Engineer: What is the target?

Analyst: A PIN domain nuclease from Acidobacteriota, or possibly one domain of it. The site is a largely hydrophobic, mostly helical surface.

Engineer: The target sequence is: MCSAHRSRAQGTRVRVKILLDAQAVFWWYSDPAKISKRAVSMIEDGENTILVSAATAWELAIKTAIGKLDALSLVIDLPRYLAEEGFEELPVSVSQATRAGLLRLHHRDPFDRILAAQAQDLSIPVLSNDRLFDLYDVKRLW

The starting design, a 77-residue minibinder, is: SKETEGLSKEERDALERAELRKRAEKFFAKLPLEKAHYLIKGAPMLPAFGITPAEVDKMSKDELTSVFTEFVFAMNQ

Computed backbone of the complex, before any changes:
């Protein structure tokens, strides 16, 4: 007899959206051992949605172009690398960019302020080992 | 650095732009044109410079290199 009518006995799990900072994205593809075990578990958990911002794509491109990172293959093909991991691209909205411009200058790097603004706007945590994110009333995971 | 000691702000900026341009040229030489267009169109600051995505689609690599150089220069200020 058909068992397809059995519903789940438990409540539905809530998917958690997590925004990676640029350092976490770079380490994920270059040297995952530099990411904490807790953070790796969060990235690998299929119930979590992993977001990578357009601001991160730009930060990686700039640092590669000026010689501060060796990440050319990642930068050239970032959308493919993200798709292969099941990571979602996150565009930057006008309202998020405006919010970022009004944040306190705890980060001098504008890309980190854009990430903080996006995390605030979407009410999601940032996965980062950078404690300066704690200053923006944003949950930081590491 | 010692190389920039005694230079005016204008002279320091010109040296910085020239170095950024040189690095940007090497970087964009390695990108197919379509990926270069995609990268520039995704810039978070693109509207602030008055550039539309449609305008980017018409740019040559030299023009994209110039836009990238100015974005990086502006962000370093």
């Amino acid at each position: 007899m058909c068992s397809a009518h059995r519903s789940r006995a438990q409540g539905t799990r809530v998917r958690v959206k997590i925004l990676l900072d640029a350092q976490a994205v770079f380490w994920w593809y270059s040297d995952p051992a530099k990411i904490s075990k807790r953070a790796v578990s969060m990235i690998e958990d299929g119930e979590n949605t992993i977001l990578v911002s357009a601001a991160t794509a730009w930060e990686l491109a700039i640092k590669t172009a000026i010689g501060k990172l060796d990440a050319l293959s990642l930068v050239i093909d970032l959308p493919r690398y993200l798709a292969e991991e099941g990571f979602e691209e996150l565009p930057v909205s006008v309202s998020q960019a405006t919010r970022a411009g009004l944040l306190r200058l705890h980060h001098r790097d504008p890309f980190d302020r854009i990430l903080a603004a996006q995390a605030q706007d979407l009410s999601i945590p940032v996965l980062s080992n950078d404690r300066l994110f704690d200053l923006y009333d944003v949950k930081r995971l590491w | 650095s010692k190389e920039t000691e005694g230079l005016s702000k204008e002279e320091r900026d010109a040296l910085e732009r020239a170095e950024l341009r040189k690095r940007a040229e090497k970087f964009f030489a390695k990108l197919p044109l379509e990926k270069a267009h995609y990268l520039i169109k995704g810039a978070p600051m693109l509207p602030a410079f008055g550039i539309t995505p449609a305008e980017v689609d018409k740019m040559s690599k030299d023009e994209l290199t110039s836009v990238f150089t100015e974005f990086v220069f502006a962000m370093n200020q």

How do they meet?

Analyst: Binder helices 1, 2 and 5 and nearby loops cover a patch including target W58, A61, I62, A65, L72 and I76. Every structure and effect described here comes from a computed assessment of the interface, not from measurement.

Engineer: The first trial changes the binder by F27L/L39V. Does that give the target a stronger partner?

Analyst: No, a weaker one is predicted. F27, in helix 1, rests against target A61, A65, L72 and V75. L39, in helix 2, touches target W58 and A61, and its backbone hydrogen-bonds to W58. Both replacements are smaller and may leave gaps, but the variant has no reliable pose to check.

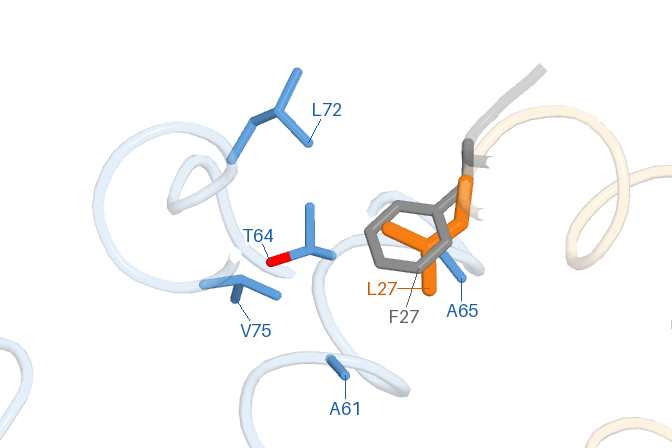
F27L beside target A61, A65, L72 and V75, with the old side chain gray, the new one orange and the target blue. The close-ups each come from a single predicted structure, whose polar contacts are dashed; the description keeps to bonds found in a majority of the models.

Engineer: How would K35R/L39Q change engagement with the target?

Analyst: Predicted engagement weakens, and the pose becomes uncertain. K35, in helix 2, lies against target I76, hydrogen-bonds to its backbone and forms a salt bridge with target D77. Arginine keeps the charge, while glutamine brings a polar group to a hydrophobic contact. Either could be responsible.

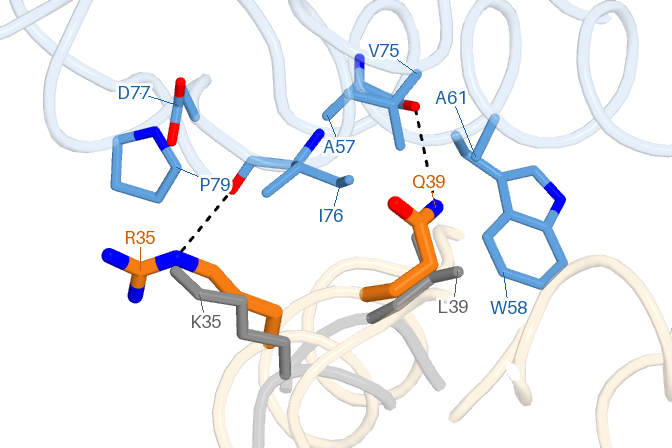
K35R/L39Q near target W58, A61, I76 and D77.

Engineer: Is F68M/V72L a weaker or stronger partner?

Analyst: Weaker, the prediction suggests. In helix 5, F68 contacts target W58, I62 and A65, and V72 contacts I62. Losing a flat ring while enlarging its neighbor may spoil the fit, though no dependable pose emerges.

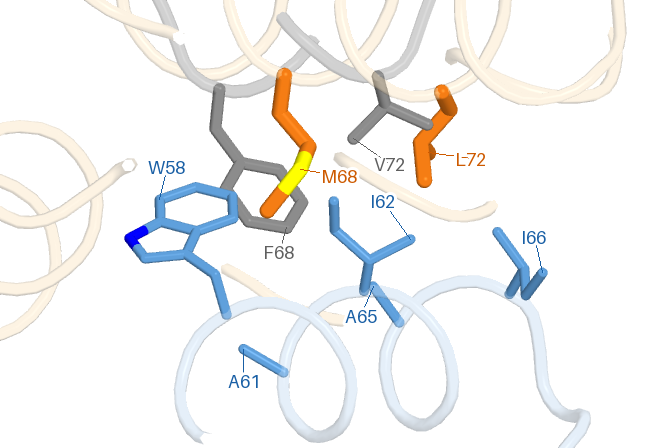
F68M/V72L near target W58, I62 and A65.

Engineer: Is K22A worth pursuing for binding?

Analyst: Not for binding, which is predicted to stay about the same. Neither lysine nor alanine at this helix 1 position makes steady contact with the target. The starting design remains the current lead.

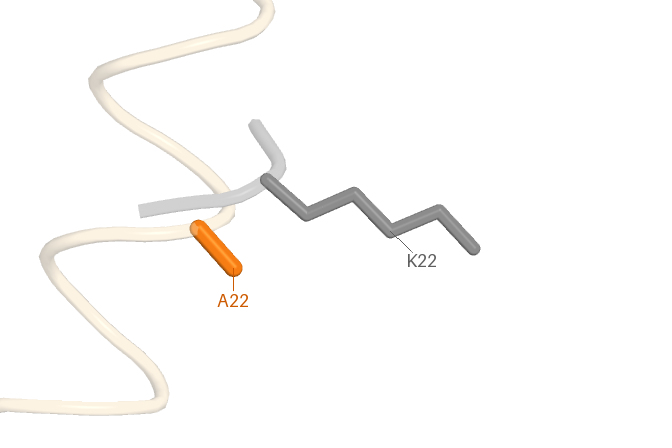
K22A, with no target residue close enough to draw.

Engineer: Does P44Y/F68M weaken or strengthen the association?

Analyst: It weakens the modelled association. P44, in a loop, nestles against target A55, W58, V92 and I114. Tyrosine is bulkier and gives up proline's backbone constraint, but F68 loses its ring too, and the uncertain pose cannot separate the effects.

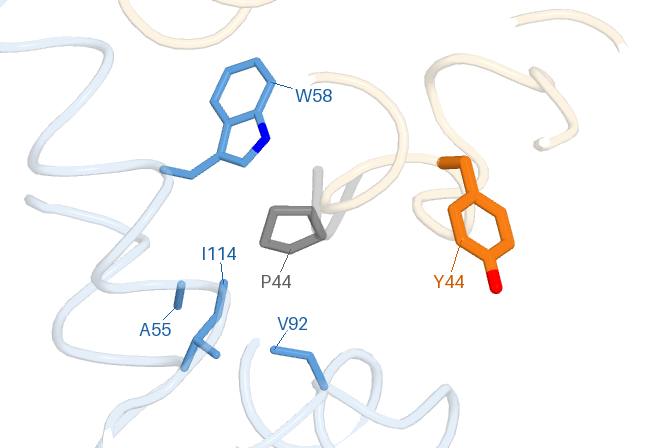
P44Y, laid onto the earlier pose, near target A55, W58, V92 and I114.

Engineer: Any binding benefit from F27Y/A43R?

Analyst: None. It is a large predicted liability, with no trustworthy pose. Tyrosine adds a hydroxyl to the hydrophobic contact at F27, and arginine puts a long, charged chain where the loop's A43 meets target W58. Both could be hard to bury.

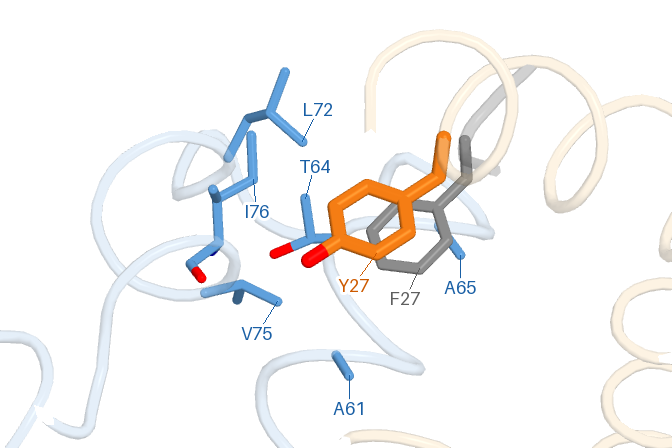
F27Y, laid onto the earlier pose, near target A61, A65, L72 and V75.

Engineer: Does A43V alone make a stronger partner than the current lead?

Analyst: No, it is computed to be weaker. Valine is hydrophobic, yet the design loses its well-defined pose. I infer that there is little room for a branched side chain against target W58.

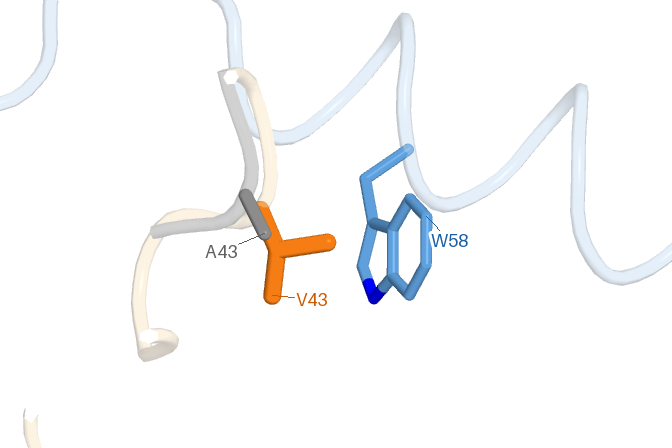
A43V beside target W58.

Engineer: What would R23A/K35V do to engagement?

Analyst: It greatly strengthens predicted engagement, and becomes the current lead. R23, in helix 1, contacts target I66 and hydrogen-bonds to its backbone, whereas A23 only grazes A65. V35 stays against target I76 but gives up lysine's hydrogen bond and salt bridge. Binder P32 gains contact with I76 and Y38 packs against target E89, while F27 loses V75. Shorter, nonpolar side chains may let the surfaces settle together, but neither change can take the credit alone.

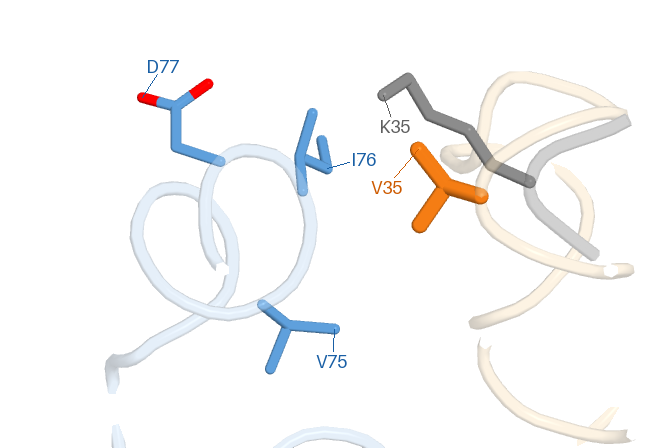
K35V near target V75, I76 and D77.

Engineer: On that new lead, is F27L/F68M weaker or stronger?

Analyst: Far weaker, as modelled. L27 keeps target A61 and A65 but loses T64 and L72. M68 keeps W58 and I62 but loses A61 and A65. Binder A23 moves closer against A65, which apparently cannot make up for the reach of the rings.

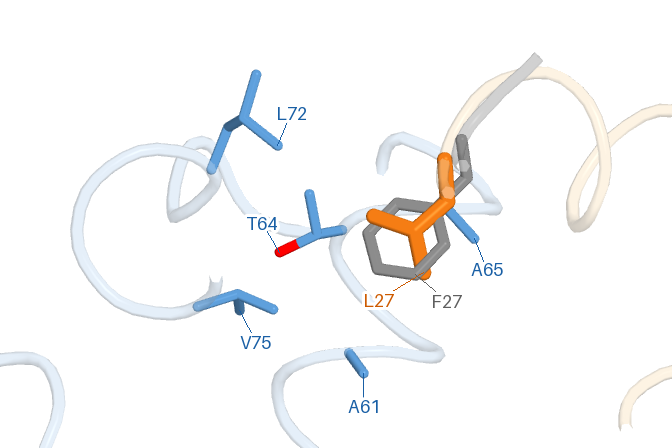
F27L near target A61, T64, A65 and L72.

Engineer: Is F68M by itself worth pursuing?

Analyst: No, it is expected to bind much worse, and has no settled pose. This isolates position 68: flexible methionine seems a poor substitute for a broad ring spanning target W58, A61, I62 and A65. That fits the earlier setbacks involving F68M.

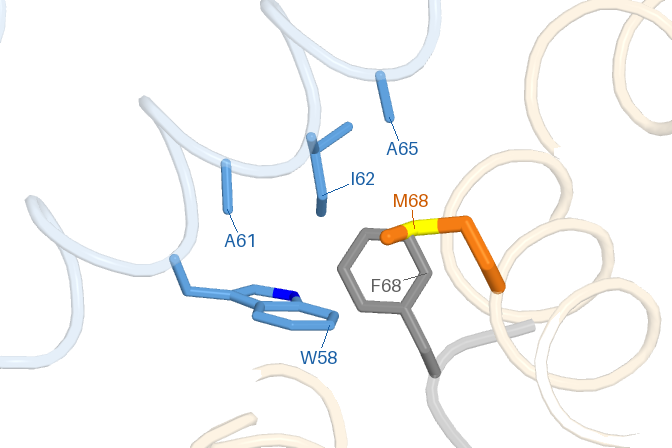
F68M near target W58, A61, I62 and A65.

Engineer: Does F27Y/V72S strengthen or weaken the association?

Analyst: It sharply weakens the predicted association. Each change puts a hydroxyl into a mostly nonpolar contact, at target A61, T64, A65 and L72 for position 27, and at I62 for position 72. Burying these without partners could be costly, though the pose is too uncertain to say.

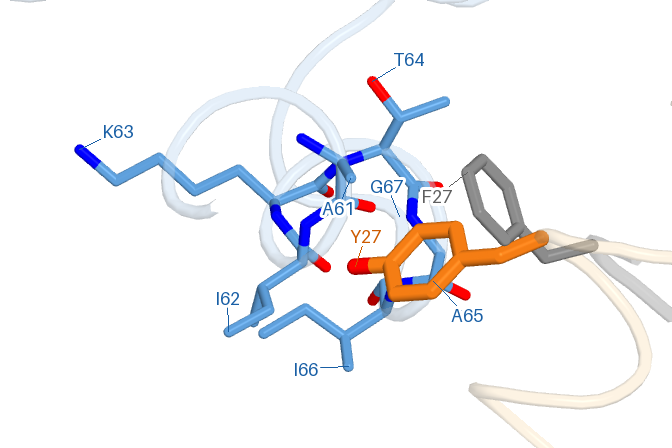
F27Y, laid onto the earlier pose, near target A61, T64 and A65.

Engineer: Is there a binding benefit from P32R/P44R?

Analyst: No, a heavy predicted penalty, with no reliable pose. These loop prolines touch hydrophobic surfaces, P32 at target I76 and P44 around W58 and V92. Arginines probably suit neither surface, and may loosen the loops.

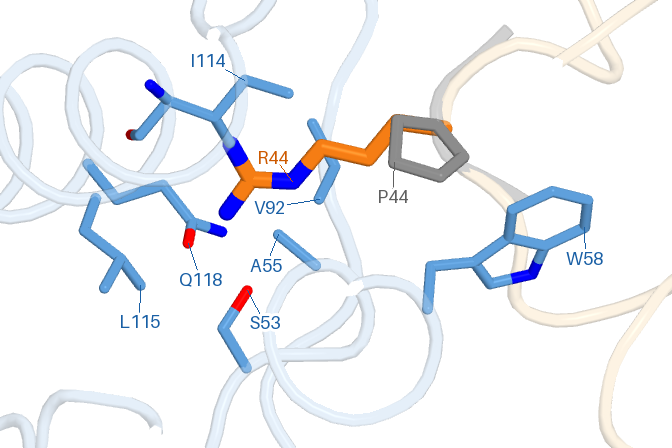
P44R, laid onto the earlier pose, near target A55, W58, V92 and I114.

Engineer: Would K30I give the target a stronger partner?

Analyst: No, the prediction is for a weaker one. Like lysine, isoleucine at this helix 1 position touches target L72. Binder F27 regains target V75, while binder P47 loses target V94. The contacts don't clearly explain the decline.

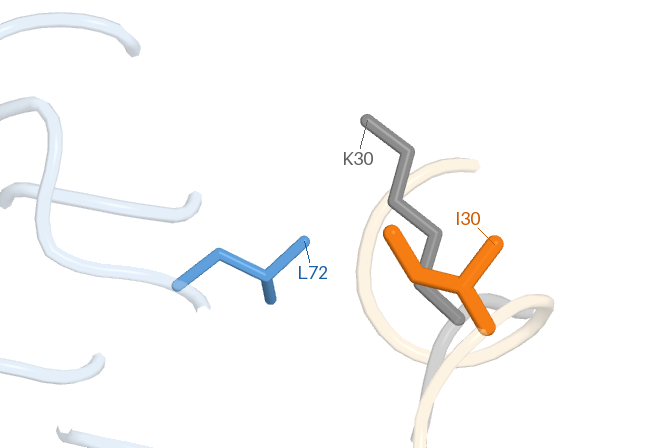
K30I beside target L72.

Engineer: How does F27H/A43L affect engagement?

Analyst: Computed engagement falls steeply, and the pose is unresolved. Histidine is smaller and more polar than the phenylalanine over target A61 and A65. Leucine may crowd target W58, consistent with A43V, but the effects are entangled.

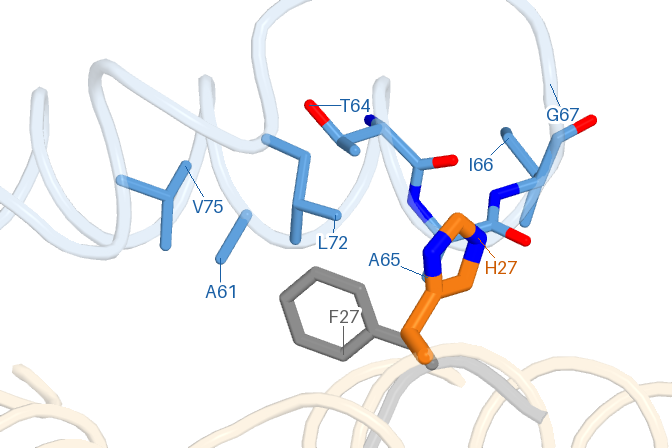
F27H, laid onto the earlier pose, near target A61, T64, A65 and L72.

Engineer: Is F71M/M75E a weaker or stronger partner?

Analyst: Stronger, by prediction, so it becomes the current lead. Both sit in helix 5. M71 keeps phenylalanine's contact with target W58. M75 touches target P110 and F111, whereas E75 lies against W58 and hydrogen-bonds to it, plausibly through the indole NH. Binder F27 regains V75, while L39 loses its backbone bond to W58, P47 loses V94 and F68 loses A61. The new bond may help, but neither change is tested alone.

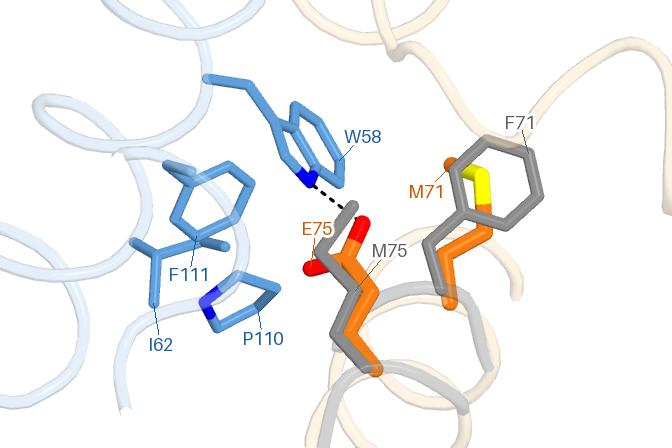
F71M/M75E near target W58, I62, P110 and F111.

Engineer: Building on that, is A23L/F27I worth pursuing?

Analyst: No, predicted binding is far worse, without a credible pose. A23 only brushes target A65 and I66, so leucine could add contact or crowd them. Isoleucine probably cannot match the spread of F27 from target A61 to V75.

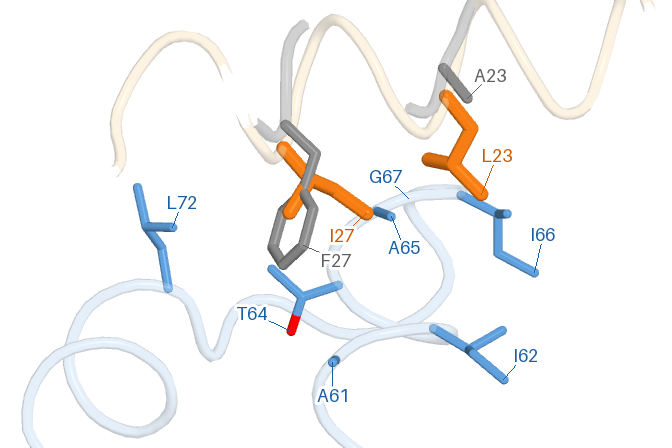
A23L/F27I, laid onto the earlier pose, near target A61, A65, I66 and L72.

Engineer: Does V35I weaken or strengthen the association?

Analyst: It strengthens the computed association and is carried forward. Valine touches target I76, and isoleucine keeps that contact while also reaching P79. One extra carbon seems to extend the hydrophobic fit of helix 2.

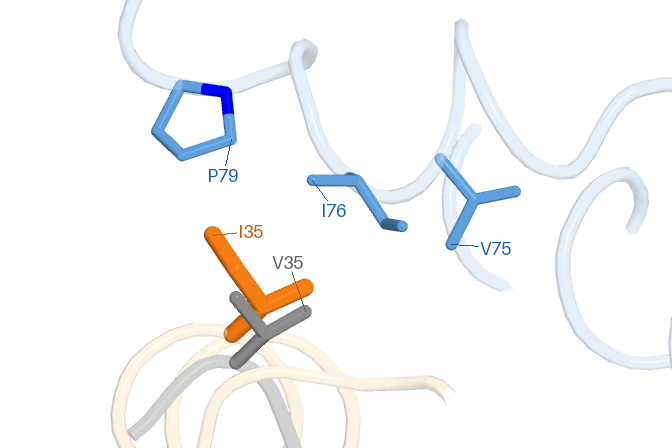
V35I near target V75, I76 and P79.

Engineer: Any benefit for binding from K30L?

Analyst: None, and the predicted loss is large. Leucine still touches target L72, so the contacts offer no explanation. Given K30I as well, this position may prefer lysine's ability to rest its chain on L72 while keeping a charged tip in water.

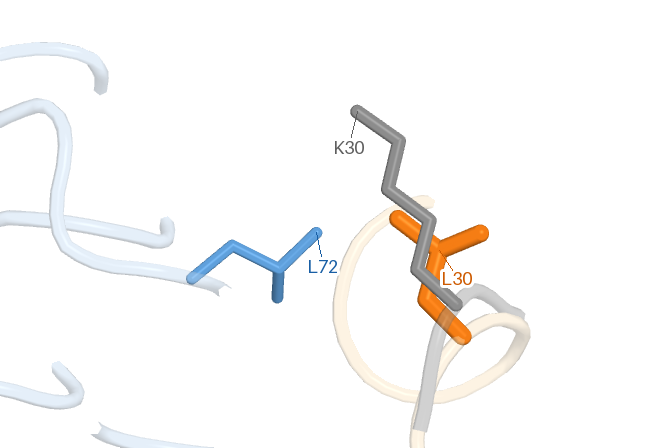
K30L beside target L72.

Engineer: Which design is best overall?

Analyst: The one carrying R23A/K35I/F71M/M75E. It is predicted to bind far better than the start, with a confidently modelled interface.

Its sequence is: SKETEGLSKEERDALERAELRKAAEKFFAKLPLEIAHYLIKGAPMLPAFGITPAEVDKMSKDELTSVFTEMVFAENQ

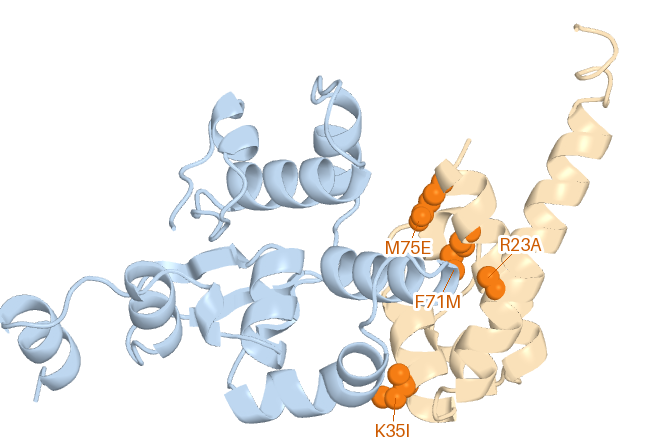
The final complex, with the target pale blue, the binder pale orange and side chains that differ from the start as orange spheres.

Engineer: What does this target want from a binder?

Analyst: The predictions favor close hydrophobic packing around target W58. Binder I40, A43, P44, F68 and M71 surround it, E75 adds a hydrogen bond, and V72 covers neighboring I62. The clearest preferences there are phenylalanine at 68 and a small alanine at 43.

Binder F27 spans target A61, T64, A65, L72 and V75, with L39 alongside. Every variant replacing F27, L39 or P44 fares worse, though always with a second change. At target I76 and P79, the predictions favor isoleucine at binder position 35, supported by L31, P32 and Y38, which also hydrogen-bonds to target E89. The starting polar contacts of R23 and K35 appear dispensable.

They argue against enlarging A43, giving up the ring of F68 or swapping K30 for a branched hydrophobic residue, and, less directly, against putting polar groups into nonpolar contacts where they have no partner.